# Mutating a minibinder against a CGGC domain-containing protein

The surface covered by this binder, on a CGGC domain-containing protein from Methanococcales, centred on a largely hydrophobic strand, with a proline-containing loop and helices alongside. The 78-residue minibinder lay across it using two helices. Every structure and binding effect described here was computed rather than measured.

Target sequence: MTKVAILRCDSAAKTCPAVGCVTAALNKKDTFKDYDNVELVTIITCGGCPGRLGLNQIKQLIEKHGVEVVHFATCMSALKPKCIYAEELKEEVEKMGAKVVIGSHF

Starting binder: GYSDDEIFREMATDFRRFMRDIDEYGLGGSPQFRQVARNHFRVLRDMYEDYRDSLSDDSRRRFERATRLYERIMREHQ

The predicted pose of the binder on its target:
């Protein structure tokens, strides 16, 4: 069982329900298709640019809830303009000991 | 930096958003979505307990409201 969390853009959360990203995880679609078993622990936002509040959320998930992989939802890469903080956030999450996967659903 | 109170409030906001989405999309009866709701509530509850002495009255009320929302939705679809 792989424990995962989804991080999505706070701005996108204002108009996009979490159901799409969660459905992709539960149905093993797209970036989730290679898991044998997956447990979605939470879906959270970055908390607003530059996303440092979201890093505090992620730290708790990794350290206290055993999250191993964080998926950065497609909205972080597909928005215009793209999230300019995504690369830094990815590096910080990796320093905490989790893997980062870019994307959730199409 | 961010206080414990600010970190908690953001988690509570994300949790309530998720539960409202479940309710609005009629997914409170889905075993899979119910499991995610349980996982997410466990995260929020554990954070509440860990931070309890650091939380504002507003954050405590947010936890109480989140708990009532969670229990209502989960009970309606038992």
């Amino acid at each position: 069982m792989t424990k995962v969390a989804i991080l999505r853009c706070d701005s996108a959360a204002k108009t996009c329900p979490a159901v799409g990203c969660v459905t992709a995880a539960l149905n093993k679609k797209d970036t989730f298709k290679d898991y044998d078993n997956v447990e979605l622990v939470t879906i959270i936002t970055c908390g607003g640019c530059p996303g440092r509040l979201g890093l505090n959320q992620i730290k708790q998930l990794i350290e206290k809830h055993g999250v191993e992989v964080v998926h950065f939802a497609t909205c972080m890469s597909a928005l215009k303009p793209k999230c300019i903080y995504a690369e830094e956030l990815k590096e910080e999450v990796e320093k905490m000991g989790a893997k980062v996967v870019i994307g959730s659903h199409f | 930096g961010y206080s414990d109170d600010e970190i908690f409030r953001e988690m509570a906001t994300d949790f309530r958003r998720f539960m409202r989405d479940i309710d609005e999309y009629g997914l409170g009866g889905s075993p899979q979505f119910r499991q995610v709701a349980r996982n997410h509530f466990r995260v929020l509850r554990d954070m509440y307990e860990d931070y309890r002495d650091s939380l504002s009255d507003d954050s405590r009320r947010r936890f109480e409201r989140a708990t009532r929302l969670y229990e209502r939705i989960m009970r309606e679809h038992q």

Each trial made two mutations in the parent sequence, meaning the best binder up to that point. Mutated residues always belong to the binder, and their contact partners to the target.

1. Asp14Asn and Arg17Val changed the first helix, where Asp14 touched target Ile44 and hydrogen-bonded to the Thr45 backbone, and Arg17 lay against Ala13, near Arg8. The pair appeared neutral for predicted binding and was not kept. Asn14 preserved those contacts and added a hydrogen bond to target Gln57, while Val17 only grazed Arg8. Any relief of charge repulsion may have been offset by lost packing.

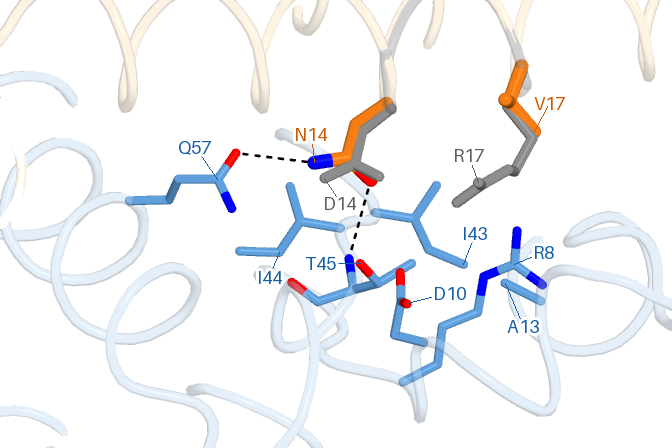
Asp14Asn and Arg17Val, with old side chains gray, new ones orange, and target residues including Arg8, Thr45 and Gln57 blue. In every panel, a dashed line is a polar contact in that particular model; the description keeps to bonds found in a majority of the models.

2. His40Phe and Val43Ile changed the second helix. His40 touched target Thr42 and shared a backbone hydrogen bond with Val41; Val43 sat against Thr42, Leu61 and His65. Following these mutations, the binder was predicted to hold about as tightly as the parent sequence, which stayed. Phe40 reached target Ile44 but lost the backbone bond, perhaps an even trade, and Ile43 kept valine's partners.

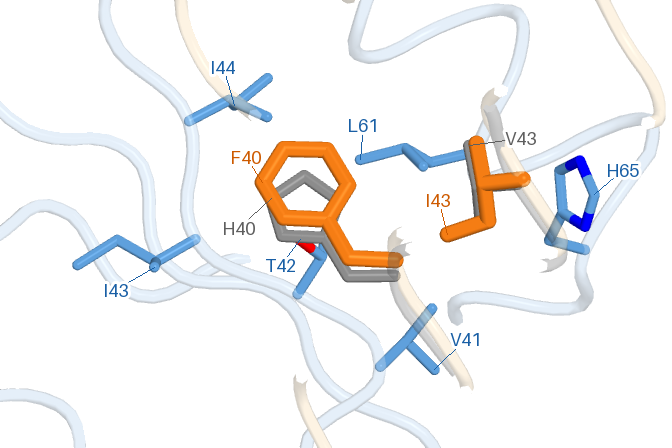
His40Phe and Val43Ile beside target Val41, Thr42, Ile44, Leu61 and His65.

3. Asp14Tyr and Asn39Leu replaced two residues bonded to the target strand: Asp14 to the Thr45 backbone, and Asn39 to Glu39 and the Leu40 backbone. The prediction classed the pair as strongly affinity-reducing. No reliable binding geometry emerged, possibly because neither replacement could reproduce those short polar links.

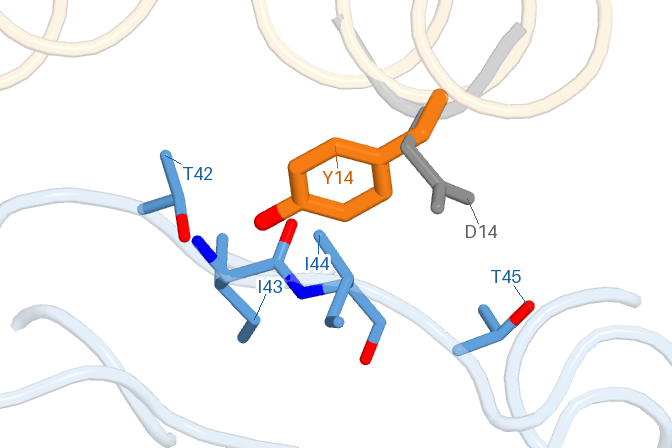
Asp14Tyr laid onto the parent's pose, near target Ile44 and Thr45.

4. Tyr2Trp and Tyr25Met altered tyrosines resting on target Arg52 and Leu53, and on Pro17 and Val19, respectively. With both made, the binder was expected to bind far worse. It could not be placed with confidence, so contacts offered no explanation.

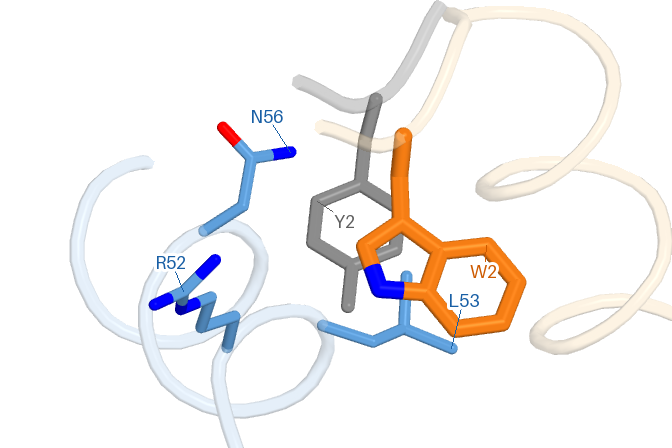
Tyr2Trp beside target Arg52, Leu53 and Asn56.

5. Glu10Trp and Met47Val came next. Glu10, although near target Asp10, hydrogen-bonded to Thr45 and touched Gly47, Leu53 and Gln57; Met47 touched Gln60. What we saw in the model was looser binding. Val47 still reached target Gln60, and Trp10 met Asp10, Gly47 and Leu53 without the hydrogen bond. Binder Met11 and Asp14 both left target Ile44, suggesting disturbed packing along the strand.

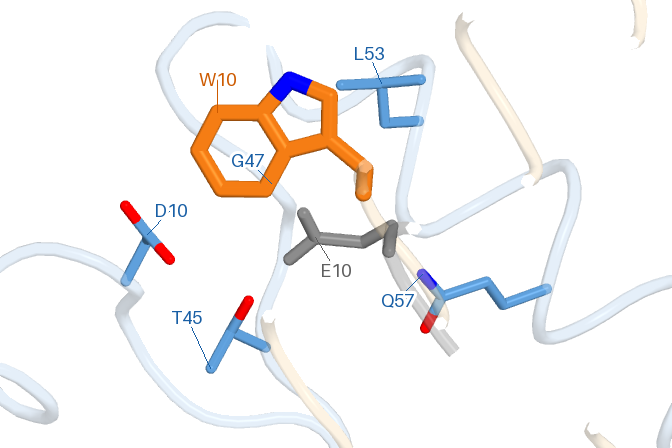
Glu10Trp among target Asp10, Thr45, Gly47 and Leu53.

6. Asp21Met and Gln32Leu replaced polar residues that touched target Pro17 and Leu26 and bonded to the backbones of Ala18 and Leu26, respectively. Computed binding appeared about unchanged, and the parent sequence stood. Met21 spread over target Thr15, Cys16 and Pro17, but binder Glu10 and Asp14 lost their bonds to target Thr45. New packing may have balanced the lost hydrogen bonds.

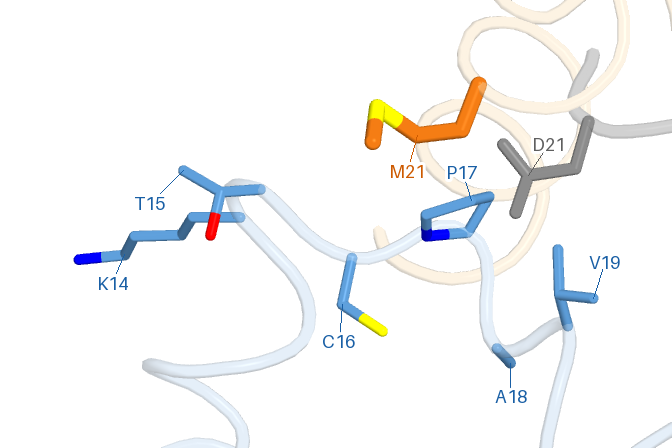
Asp21Met beside target Thr15, Cys16, Pro17 and Ala18.

7. Asn39Asp and Tyr51Ile changed the asparagine bonded to target Glu39 and Leu40 and the tyrosine bonded to Gln60. Afterwards, the binder was predicted to bind much less tightly, and its position was uncertain. Aspartate lacks asparagine's hydrogen-bond donor and might repel target Glu39, though losing the tyrosine could also have mattered.

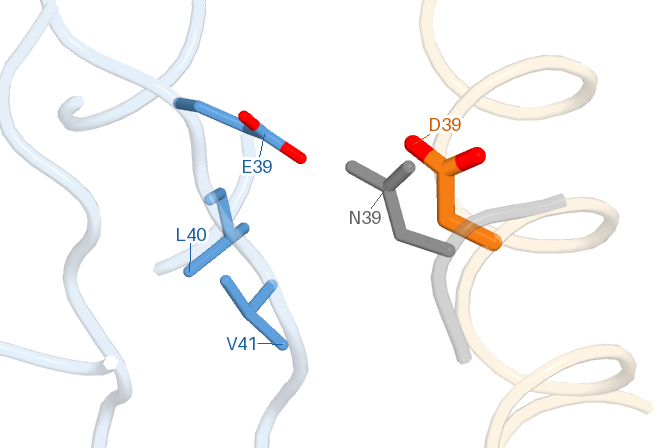
Asn39Asp beside target Glu39, Leu40 and Val41.

8. Met11Leu and Val36Met reshaped hydrophobic contacts, Met11 having touched target Ile44 and Gln57, and Val36 having touched Leu26 and Leu40. The computed verdict was a large loss of affinity. Leu11 retained only Gln57, while Met36 shifted to Leu40 and Thr42. Binder Asp21 and Tyr25 also lost contacts with the target loop. Shape seemed to matter here beyond hydrophobicity.

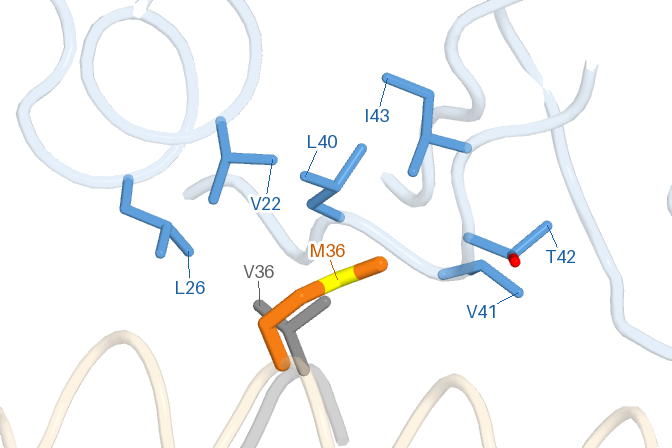
Val36Met among target Val22, Leu26, Leu40 and Thr42.

9. Gln32Gly removed a side chain lying on target Leu26, and Val43His replaced the valine against Thr42, Leu61 and His65. With these in place, modelled binding was far worse, with no dependable pose. Glycine may have loosened the helix, or histidine may have fitted poorly where valine and isoleucine had been accommodated.

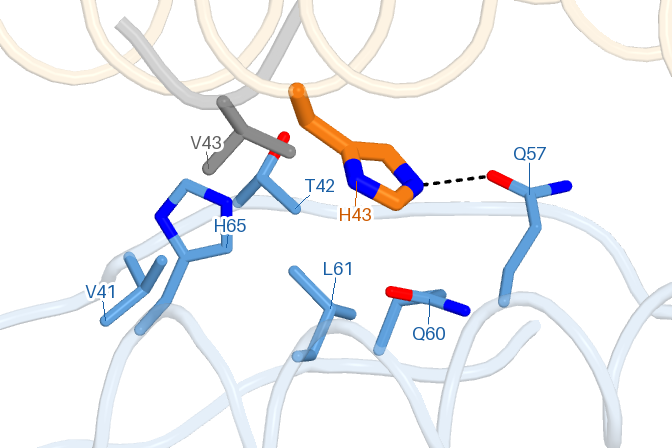
Val43His near target Thr42, Leu61 and His65.

10. Ile7Thr and Val36Asp put polar groups where Ile7 met target Asn56 and Gln57, and Val36 met Leu26 and Leu40. On introducing them, we saw much looser predicted binding. The arrangement of the complex was unresolved, but burying a carboxylate between leucines would plausibly be costly.

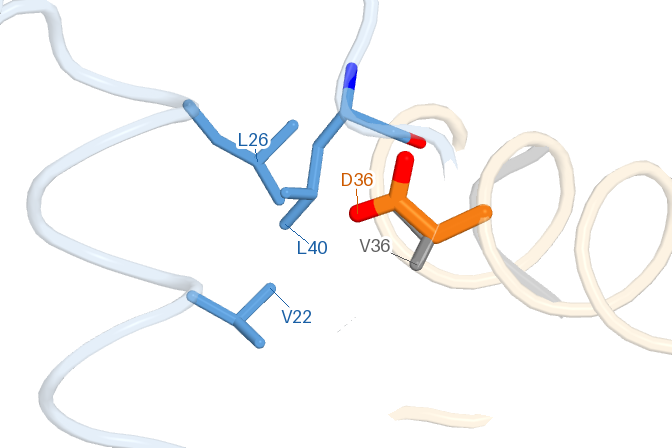
Val36Asp laid onto the parent's pose, near target Val22, Leu26 and Leu40.

11. Arg17Trp and Leu27Glu changed residues resting on target Ala13 and Val19, respectively. In the calculation, they appeared to compromise binding. Trp17 found no stable partner, Glu27 only brushed Val19, and binder His40 lost its backbone bond to target Val41. A charged side chain probably made a poor substitute for leucine against valine.

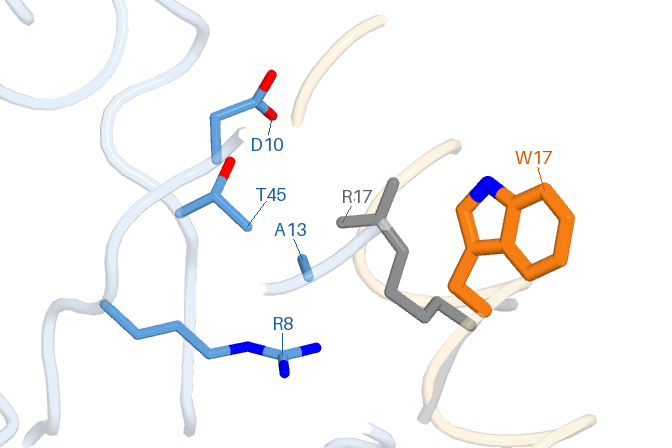
Arg17Trp near target Arg8, Asp10 and Ala13.

12. Tyr2Trp and Asn39Asp were combined, altering the contacts with target Arg52 and Leu53 and with Glu39, Leu40 and Val41. The resulting binder was expected to hold far less tightly and had no trustworthy placement. Both mutations had accompanied large predicted losses before, but neither was tested alone.

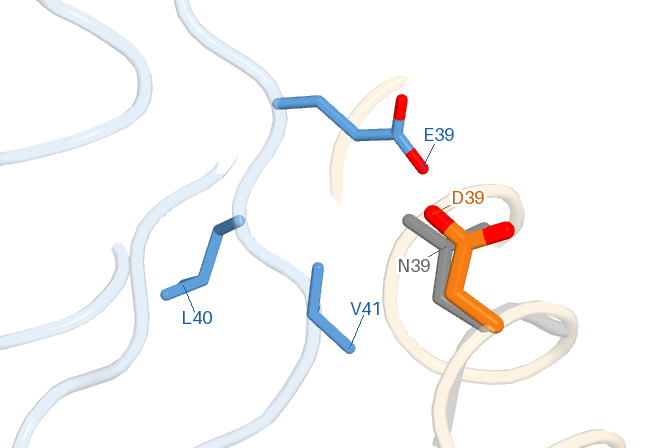
Asn39Asp laid onto the parent's pose, beside target Glu39, Leu40 and Val41.

13. Val36Leu and Val43Gln lengthened the valines facing target Leu26 and Leu40, and Thr42, Leu61 and His65, respectively. The pair was modelled as sharply affinity-reducing. Without a credible complex to inspect, crowding at the first site and added polarity at the second remained guesses.

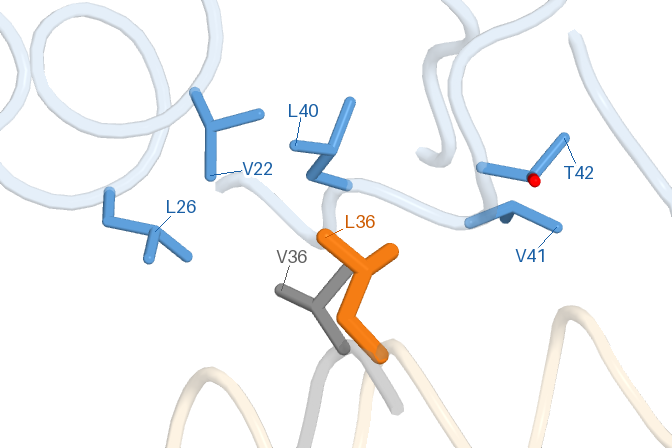
Val36Leu among target Val22, Leu26 and Leu40.

14. Phe33Gln replaced a ring lying on target Val22 and Leu26, and Asn39Tyr replaced the amide bonded to Glu39 and Leu40. Once these were made, the binder was predicted to bind far worse. Its pose was unsettled. Every replacement of Asn39 had accompanied such a loss, suggesting that the small amide mattered, though a second mutation was always present.

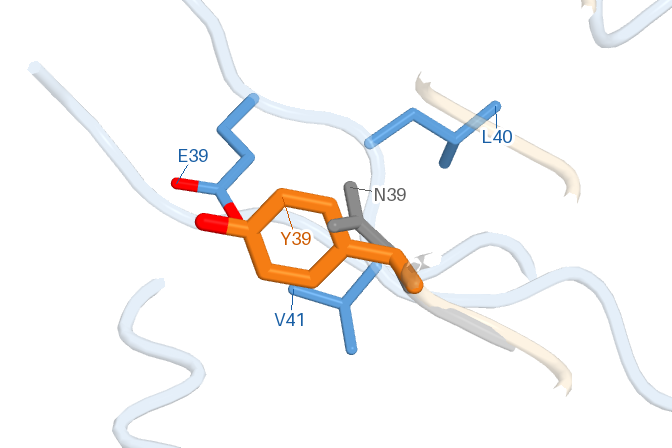
Asn39Tyr laid onto the parent's pose, beside target Glu39, Leu40 and Val41.

15. Tyr2Arg and Phe18Thr removed aromatic rings, the first against target Arg52 and Leu53, the second against Ile43. The model showed much looser binding and gave no clear docking geometry. Arginine may have been repelled by target Arg52, and threonine would offer less hydrophobic surface than phenylalanine.

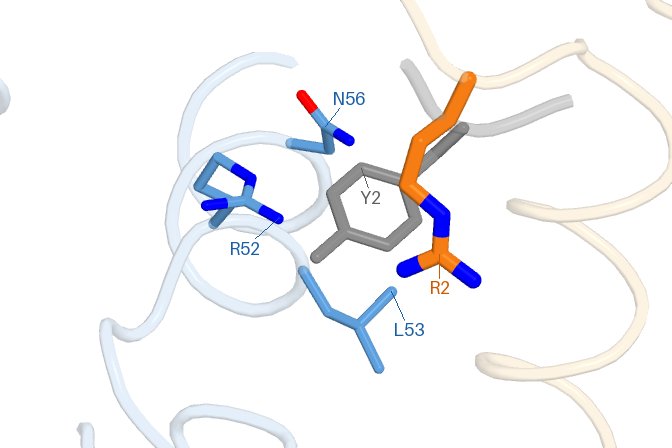
Tyr2Arg near target Arg52, Leu53 and Asn56.

16. Arg17Thr and Asp21Leu replaced the arginine near target Arg8 and Ala13 and the aspartate contacting Pro17 and Ala18. They appeared to boost predicted binding, and both entered the parent sequence. Thr17 touched target Lys14, Leu21 covered Thr15, Cys16 and Pro17, and binder Leu27 reached Pro17, although binder Glu10 and Asp14 lost their bonds to Thr45. Reduced repulsion and better loop packing may have worked together, since similar changes made separately in trials 1 and 6, with other partners, had brought no gain.

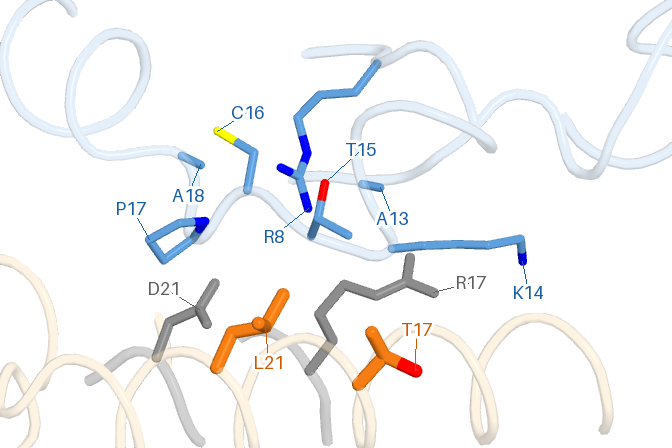
Arg17Thr and Asp21Leu near target Arg8, Lys14, Thr15, Cys16 and Pro17.

17. Glu10Gln and Phe33Met were made in the new parent sequence, where Glu10 touched target Gly47 and Leu53 near Asp10, and Phe33 touched Ala18, Val19 and Val22. The variant was predicted to bind about as tightly and was not kept. Gln10 retained the packing without the charge, and Met33 held Val19 and Val22. Repulsion from target Asp10 was perhaps only a minor burden.

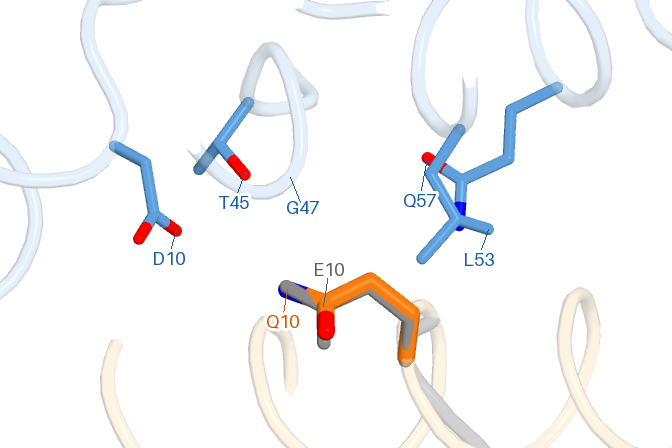
Glu10Gln beside target Asp10, Gly47 and Leu53.

18. Phe33Met and Tyr51Phe changed the ring on target Ala18, Val19 and Val22 and the tyrosine that both touched and hydrogen-bonded to Gln60. The pair was computed to be affinity-enhancing and was kept. Met33 lay on Val19 and Val22, and Phe51 stayed against Gln60 without the bond. Binder Tyr2 gained target Asn56, and, as in trial 17, binder Tyr25 bonded to the Thr15 backbone and Leu27 reached Val19. That comparison hinted at a role for Tyr51Phe, but neither isolated it nor clearly explained the gain.

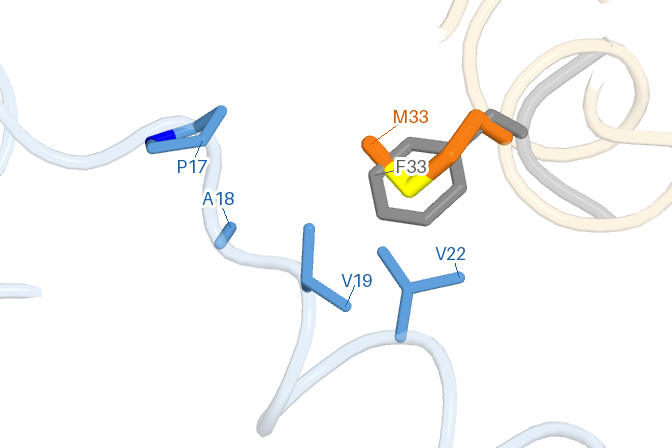
Phe33Met beside target Ala18, Val19 and Val22.

The best design carried Arg17Thr, Asp21Leu, Phe33Met and Tyr51Phe. It was predicted to bind far better than the starting binder, with a confidently modelled interface.

Final binder: GYSDDEIFREMATDFRTFMRLIDEYGLGGSPQMRQVARNHFRVLRDMYEDFRDSLSDDSRRRFERATRLYERIMREHQ

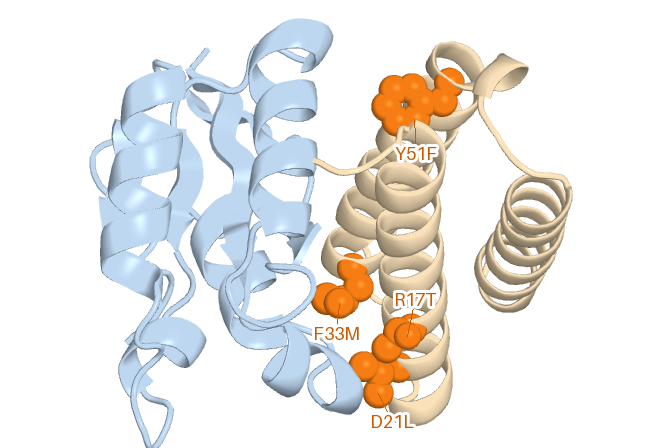
The final complex, with the target pale blue, the binder pale orange, and side chains that differ from the start as orange spheres.

The predictions favored nonpolar cover for the target from Thr15 to Val22, supplied by binder Leu21, Tyr25, Leu27 and Met33, with a small, uncharged Thr17 alongside. Along the target strand, they favored short polar side chains, with binder Asp14 bonding to Thr45 and Asn39 to the Leu40 backbone. Compact hydrophobic residues suited the binder's second helix: valine at 36, and valine or isoleucine at 43. Binder Tyr2, Ile7, Met11, Met47 and Phe51 covered the target helix from Arg52 to Gln60, where position 51 needed no hydroxyl.

Because mutations came in pairs, the warnings are tentative. The predictions disfavored replacing binder Tyr2, Val36 or Asn39, putting tryptophan at 10 or 17, and placing charged or polar groups at the hydrophobic positions 7, 18, 27, 33 and 43.